# Residue replacements in a minibinder against a cyclophilin-like domain

The target was a cyclophilin-like domain-containing protein from Bacillota.

Target sequence: MSEIKITIRGREFKARLNHCAAAQALCYQMPMTVVMDELNGNEKYCYLKENLPTRSVYPNTIAAGDLMLFGGSCLVLFYKSFTTAYDYTVLGAIENPEGLAEAVGSGPVEVEFAVVSE

Starting binder sequence: GSELKEKIKKFLEENKEDLMKPKLPFHNNKVDTYSPEVKELLKVIGKIISKSAETGKKFEELVEEKSEELDEAIEEVEEAGVEGEVENIFKNFQ

In silico complex, binder last:
Amino acid sequence: MSEIKITIRGREFKARLNHCAAAQALCYQMPMTVVMDELNGNEKYCYLKENLPTRSVYPNTIAAGDLMLFGGSCLVLFYKSFTTAYDYTVLGAIENPEGLAEAVGSGPVEVEFAVVSE
Amino acid sequence: GSELKEKIKKFLEENKEDLMKPKLPFHNNKVDTYSPEVKELLKVIGKIISKSAETGKKFEELVEEKSEELDEAIEEVEEAGVEGEVENIFKNFQ
Repeated sequence: MSEIKITIRGREFKARLNHCAAAQALCYQMPMTVVMDELNGNEKYCYLKENLPTRSVYPNTIAAGDLMLFGGSCLVLFYKSFTTAYDYTVLGAIENPEGLAEAVGSGPVEVEFAVVSE
Repeated sequence: GSELKEKIKKFLEENKEDLMKPKLPFHNNKVDTYSPEVKELLKVIGKIISKSAETGKKFEELVEEKSEELDEAIEEVEEAGVEGEVENIFKNFQ
């Protein structure tokens, strides 16, 4: 797994990405800063510029801090836990999601993704 | 085809732009509040939506590819008499 840092409004969240083609492709785009929009009161999302290689599975439940890909290019950062009816490519998760919901807030938010050095 | 199947096809086509992101109103554990048969049907529909967003395949094509699974889930909903739950979910999709 690759370790990454997700920075939101000056707050840093450590996350681990899976060893999968999609997660590796996402890492090659880092460091990146994107504006993520609110969806459903549960998650923030954005569309990547290009599709990633996908391996969709039914995750059954979502945990706060999960990072997933919906379809080919929809990057999703969940800040609540709930049951989903959708399939996703699982990318990884924030290790400690305490404070994440407060950090992302209710509207669009700038999110920085960076691979952790060393 | 069943009347519910036609409603599902209509729902998918009418909302296809919005369904490029995981927008179903099945969040904050609302999925767990529906009848078991409805929950299973939503998972089949969710799989179709997710695969369309992943591959670019049209909903009509995916409904055909998943027709056995979809028809089975629809039959369970109809036998349980809970079609109204599905119709309310579609009606309140926004």

All structures and binding outcomes described here were computed by a predictive model rather than measured.

1. Leu24Ser was flagged as probably indistinguishable in binding from the starting sequence, which remained the working design. Leu24, in a binder loop, had only grazed target Asn40, and serine made similarly faint contact with target Asn40 and Tyr86. Binder Pro22 also came to rest against target Cys74. The leucine side chain appeared to contribute little in this setting.

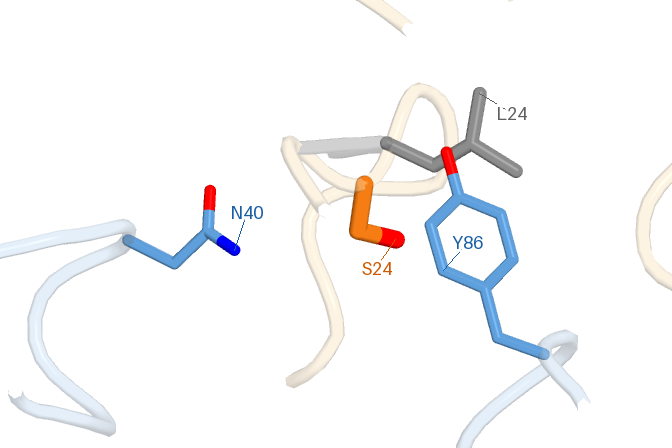
Leu24Ser beside target Asn40 and Tyr86, with the old side chain in gray, the new one in orange and target residues in blue. Here and below, any dashes link polar atoms that lie close in one sampled model; some don't hold up in repeat predictions, and the text doesn't count them.

2. Pro22Ser rendered the binder less potent in the prediction. The loop proline had packed against target Leu39, Phe70, Tyr86 and Tyr88, while its backbone hydrogen-bonded to target Asn40. Serine retained only the Phe70 packing and bonded through its backbone to target Tyr47 instead, and binder Asn28 gained contact with target Phe82. A small polar residue was presumably a poor substitute for a rigid, nonpolar ring in this largely aromatic pocket.

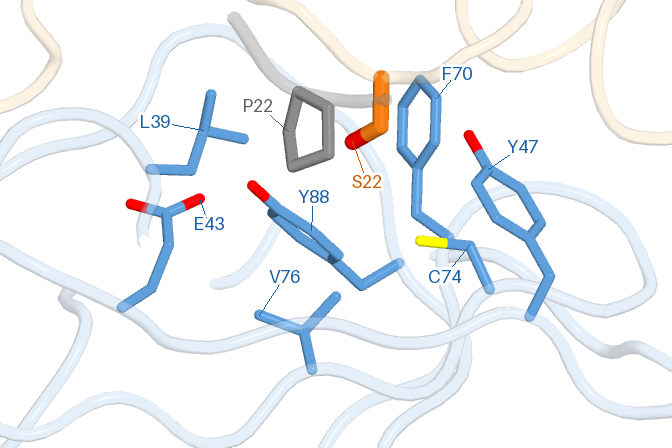
Pro22Ser with target Leu39, Tyr47, Phe70 and Tyr88 among the residues shown.

3. When Pro22Met/Glu54Leu was tried, modelled binding dropped sharply. Methionine kept the contacts with target Leu39, Phe70 and Asn40, but exchanged the two tyrosines for Cys74 and Val76. In the binder's second helix, Glu54 had hydrogen-bonded to target Thr54 and Ser56. Leucine still packed against target Thr54 and Gly71, but its side chain could form neither bond. Either change could have been costly, and this variant did not separate them.

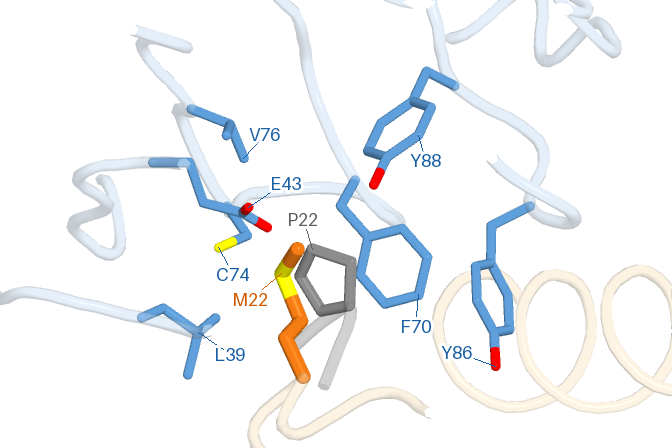
Pro22Met among target Leu39, Phe70, Cys74, Val76, Tyr86 and Tyr88.

4. Taken as a pair, Pro22Ser/Glu54His appeared to disfavor predicted binding strongly. Ser22 again packed only against target Phe70. Histidine lay against target Ser56, Phe70 and Gly71, and bonded to the backbone of Gly71 and Asp87 in place of the glutamate's partners. Binder Lys21 and Asn28 also gained packing, on target Tyr47 and Phe82 respectively. The loss exceeded that of Pro22Ser alone, suggesting that histidine's new bonds did not replace what glutamate had supplied.

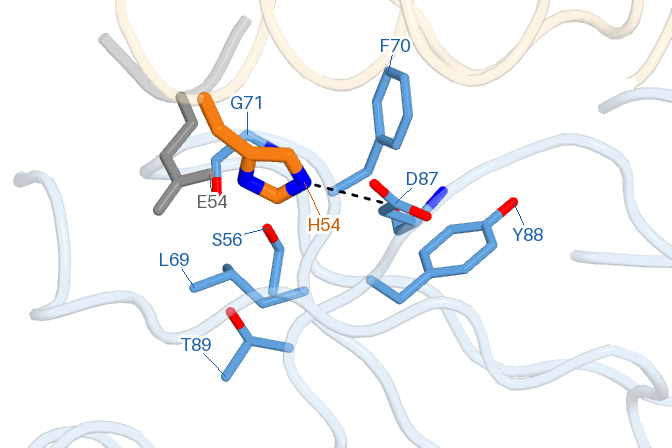
Glu54His near target Ser56, Phe70, Gly71 and Asp87.

5. Swapping in Pro22Trp was expected to leave a weaker binder. Tryptophan packed against target Leu39 and Tyr45, giving up the proline's contacts with Phe70, Tyr86 and Tyr88 and its backbone bond to Asn40. The large ring system seemed unable to occupy the same pocket. Together with the serine result, this suggested that shape and backbone geometry mattered here, and that hydrophobicity alone was insufficient.

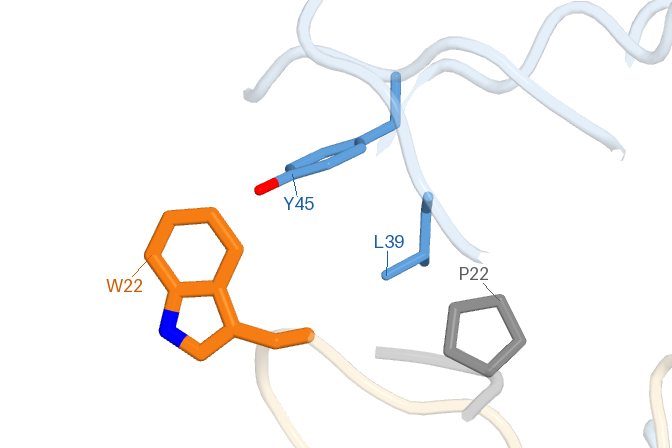
Pro22Trp beside target Leu39 and Tyr45, with the old binder laid onto the new pose.

6. Leu42His was flagged as probably binding far more loosely than the working design. Leu42, in the binder's second helix, had scarcely reached target Ala85, whereas histidine packed against it. Binder Pro22, His27 and Lys47 gained packing on target Cys74, Thr84 and Asp87, respectively, while binder Val31 lost target Thr83. These contacts did not explain so large a decline. The leucine may have supported the binder's own fold in a way that a more polar side chain could not.

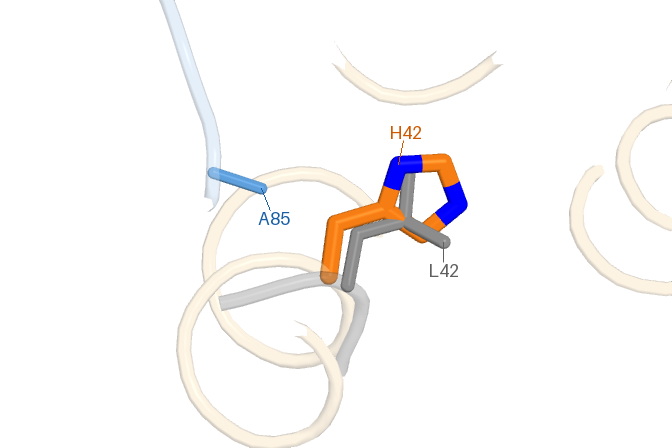
Leu42His next to target Ala85.

7. Glu54Arg rendered the binder far less potent, according to the prediction. The complex could not be placed reliably, so no contacts could be assigned to the arginine. The replacement reversed the charge and lengthened the side chain where glutamate had bonded to target Thr54 and Ser56. Repulsion from the neighboring target Arg55 was a plausible but untested contributor.

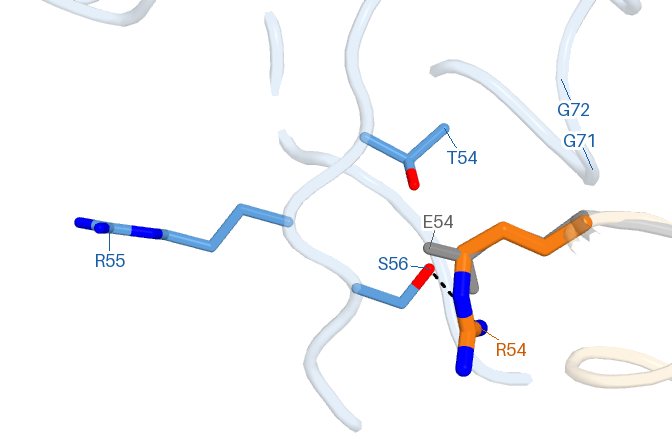
Glu54Arg with target Thr54, Arg55, Ser56, Gly71 and Gly72.

8. With Leu42Gln/Glu54Leu, computed binding fell. Glutamine, like the leucine before it, only brushed target Ala85. Binder Leu54 packed against target Thr54, Ser56 and Gly71 but lacked the glutamate's hydrogen bonds. Their loss was the most visible change, although a contribution from the polar replacement at binder position 42 could not be excluded.

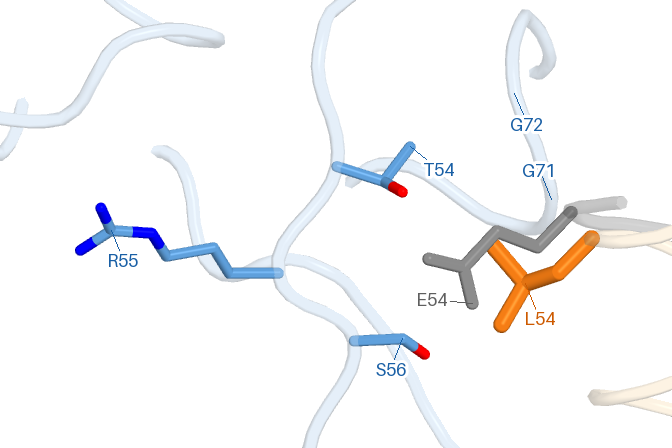
Glu54Leu facing target Thr54, Ser56 and Gly71.

9. Taken on its own, Glu54Gln appeared to disfavor modelled binding heavily. Glutamine preserved the hydrogen bonds to target Thr54 and Ser56, although it no longer packed against Thr54 and Gly71, and binder Pro22 gained contact with target Cys74. Because glutamine is nearly the same size as glutamate but neutral, the result suggested that the negative charge mattered. A carboxylate generally accepts stronger hydrogen bonds than an amide and might also have suited the nearby target Arg55.

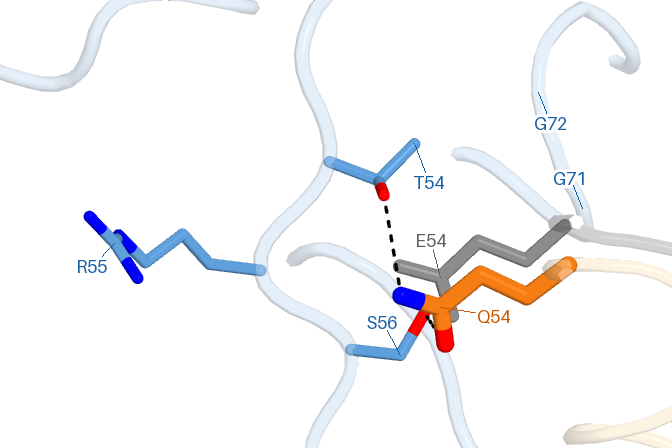
Glu54Gln beside target Thr54, Arg55 and Ser56.

10. Introducing Asn29Tyr/Lys47Ile was predicted to leave a much weaker binder. Asn29, in the binder loop, had packed against target Phe82, but tyrosine found no stable partner. In the second helix, Lys47 had lain at the edge of contact with target Ala85 and Asp87, and isoleucine packed against Asp87. Binder Val31 also lost target Thr83. A loosened loop and the exchange of a positive side chain for a nonpolar one beside an aspartate were both possible causes.

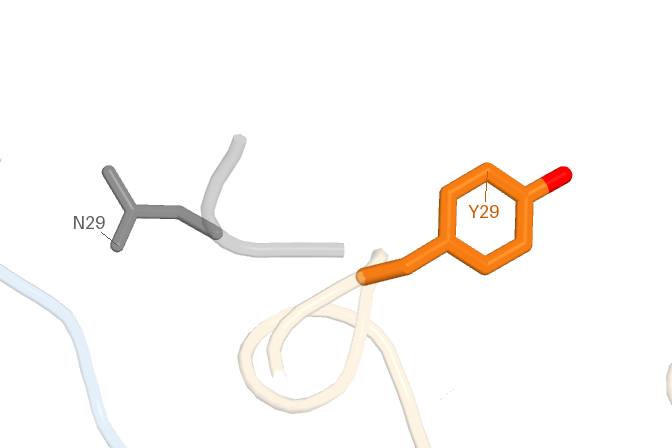
Asn29Tyr, with the old binder laid onto the new pose and no target residue close enough to be drawn.

11. His27Ser/Asn28Ser was flagged as probably binding more tightly, and it became the working design. In the binder loop, His27 had packed against target Phe82. Ser27 instead hydrogen-bonded to target Glu43, bonded through its backbone to target Asn42 and packed against target Tyr86. Position 28 remained peripheral. Binder Phe26 gained a backbone-to-backbone bond with target Ala85, while binder Val31 lost its packing on target Thr83. Smaller side chains may have let the loop settle closer, but neither serine could be credited individually.

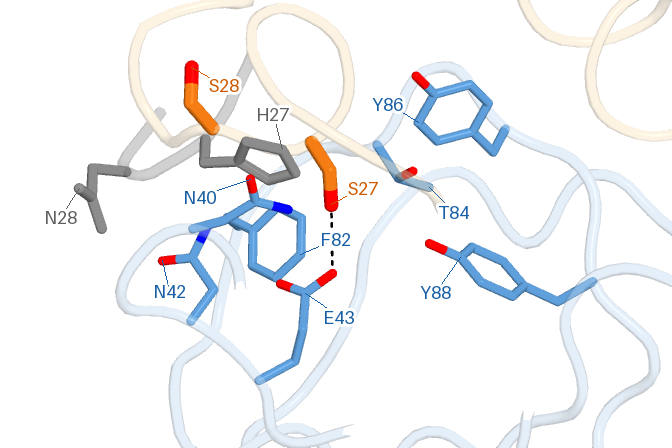
His27Ser/Asn28Ser near target Asn42, Glu43, Phe82 and Tyr86, with the old binder laid onto the new pose.

12. Lys23Phe, made in this new working design, lowered the binder's predicted potency. The loop residue kept its backbone bond to target Tyr86 and added packing against target Leu39. Binder Phe26 gained a backbone bond to target Thr84, and binder Lys43 gained packing on target Ala85. The decline was therefore not explained by the contacts, which had become more extensive.

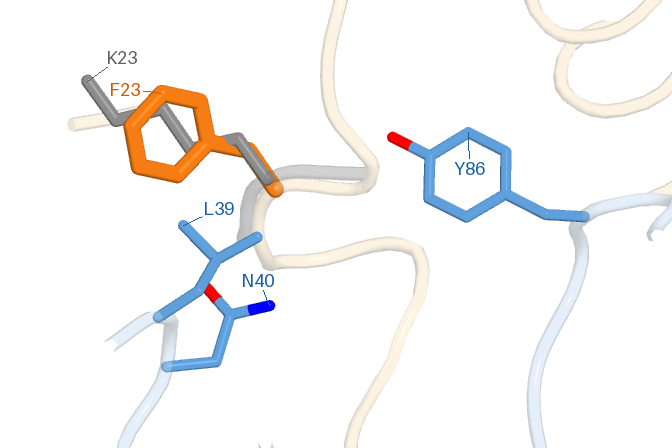
Lys23Phe alongside target Leu39, Asn40 and Tyr86.

13. When Asn29Ile/Asp32Tyr was tested, calculated binding dropped steeply. Binder Asn29 had by then only skimmed target Phe82, but Asp32 had both bonded to and packed against target Thr83. Neither new residue held a lasting contact. Binder Ser27 also lost its bonds to target Asn42 and Glu43, and binder Lys21 lost its bond to target Tyr45. The bulkier, less polar pair seemed to unsettle the wider loop, though their separate effects remained unknown.

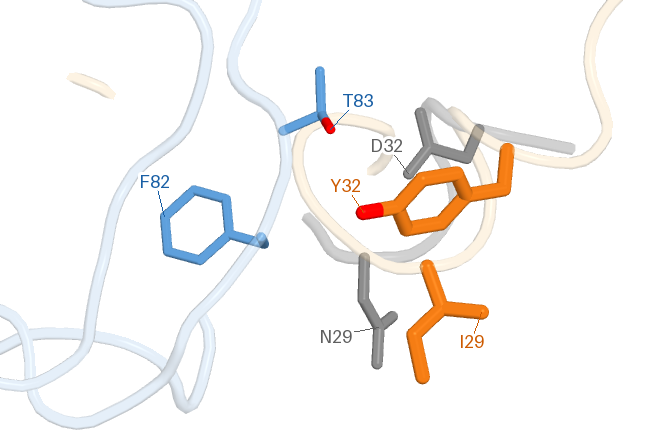
Asn29Ile/Asp32Tyr with target Phe82 and Thr83.

14. In isolation, Glu54Leu appeared to disfavor computed binding. Leucine again packed against target Thr54, Ser56 and Gly71 without hydrogen bonding, and binder Ser27 lost its bond to target Glu43. This supported a preference for a carboxylate at binder position 54. The penalty was milder than that of glutamine, a difference that charge could not explain, although the two were tested in different working designs.

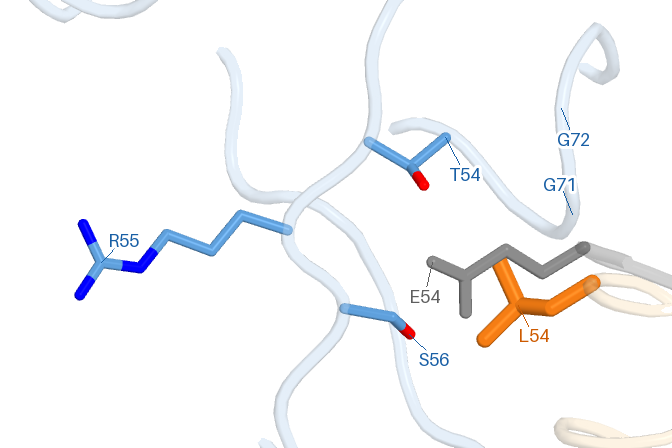
Glu54Leu with target Thr54, Arg55, Ser56, Gly71 and Gly72.

15. Substituting Phe26Gln was expected to leave a far weaker binder. The loop phenylalanine had packed against target Ala85 and Tyr86 and formed a backbone bond with Ala85, whereas glutamine made only marginal contact with target Asn40. Binder Leu24 moved its packing and backbone bond from target Asn40 to Tyr86, binder Lys23 gained target Leu39, and binder Lys21 lost its bond to target Tyr45. The aromatic ring had probably helped to hold the loop in register.

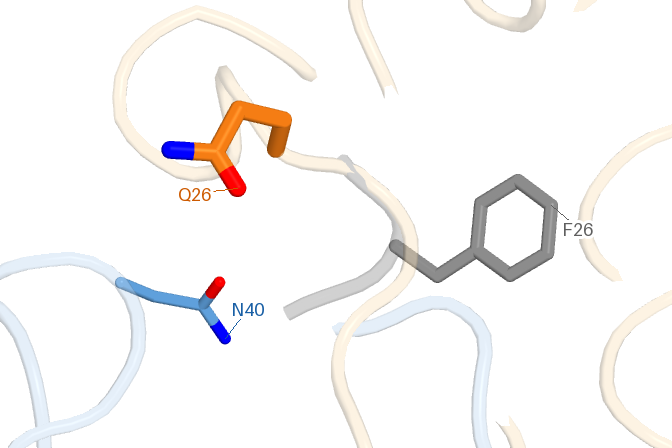
Phe26Gln near target Asn40, with the old binder laid onto the new pose.

16. Ser27Leu/Ser50Arg was flagged as probably much looser in binding than the working design. No dependable arrangement of the complex emerged, so the new contacts were unknown. Binder Ser27 had bonded to target Asn42 and Glu43, while Ser50, in the second helix, had packed against target Asp87 and bonded to its backbone. Both replacements put a larger side chain in place of a small hydroxyl-bearing one, and crowding at either site could have been responsible.

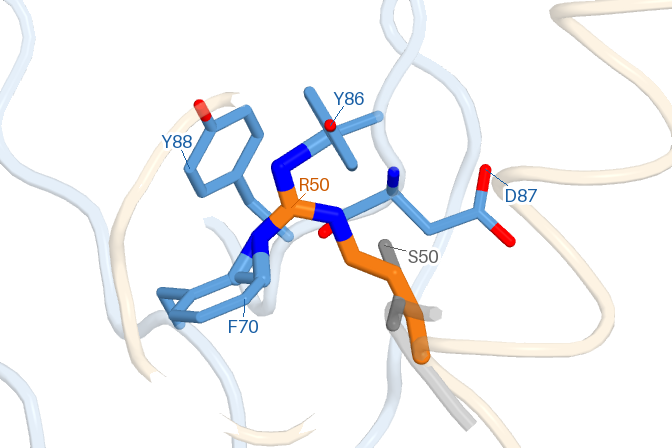
Ser50Arg among target Phe70, Tyr86, Asp87 and Tyr88.

17. Val31Phe rendered the binder more potent in the prediction and was carried into the working design. Valine had hardly reached target Thr83 from the binder loop, whereas phenylalanine packed against it. Binder Leu24 gained packing on target Phe82 and Tyr86. The improvement came despite binder Lys21 losing its bond to target Tyr45, and binder Phe26 losing both its backbone bond to target Ala85 and its packing on Tyr86. The larger ring plausibly filled space that valine had left open.

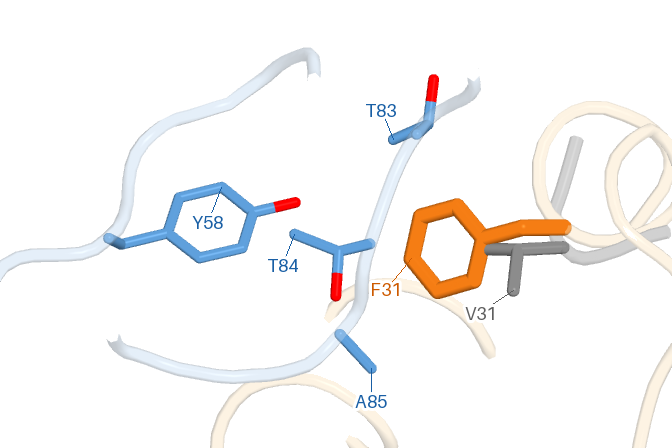
Val31Phe with target Tyr58, Thr83, Thr84 and Ala85.

18. With Leu19Tyr, modelled binding declined, and the replacement was not kept. At this position in the binder's first helix, both residues made only glancing contact with target Phe70 and Tyr86. Binder Leu24, however, lost its packing on target Phe82. The bulkier tyrosine may have displaced the following loop without securing any contact in return.

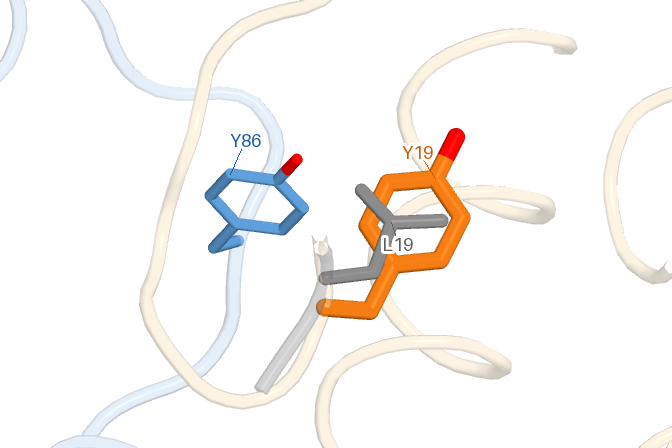
Leu19Tyr beside target Tyr86.

The best design overall carried His27Ser/Asn28Ser/Val31Phe. It was predicted to bind far better than the starting sequence, and its interface was modelled with confidence.

Final binder sequence: GSELKEKIKKFLEENKEDLMKPKLPFSSNKFDTYSPEVKELLKVIGKIISKSAETGKKFEELVEEKSEELDEAIEEVEEAGVEGEVENIFKNFQ

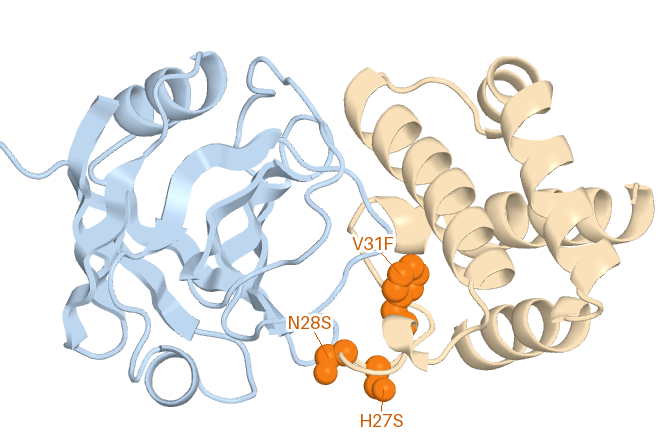
The whole final complex, with the target in pale blue, the binder in pale orange and the side chains that differ from the start as orange spheres.

The predictions favored a binder that held this target through both a loop and a helix. In the loop, they favored proline at position 22, seated among target Leu39, Phe70, Tyr86 and Tyr88. Backbone bonds from binder residues 20, 22, 23 and 24 to target Tyr47, Asn40 and Tyr86 surrounded it. Phenylalanine suited binder positions 26 and 31, against target Ala85 and Thr83, and Asp32 supplied a hydrogen bond to Thr83. Serines at binder positions 27 and 28 were favored as a pair, although in the final complex it was Ser28, on target Phe82, that made a clear contact.

In the second helix, the predictions favored glutamate at position 54, bonded to target Thr54 and Ser56, over every neutral or positive alternative tried. Binder Ser50 and Ala53 lay close to the backbone of target Asp87 and Gly72, and binder Lys43 and Ile49 packed against target Tyr58 and Tyr86, although none of these four was tested alone. The predictions argued against replacing binder Pro22 or Glu54, against glutamine at position 26 or histidine at 42, and against aromatic residues at 19 and 23. They also argued against judging a replacement by added contacts alone, since several variants gained contacts while their predicted binding weakened.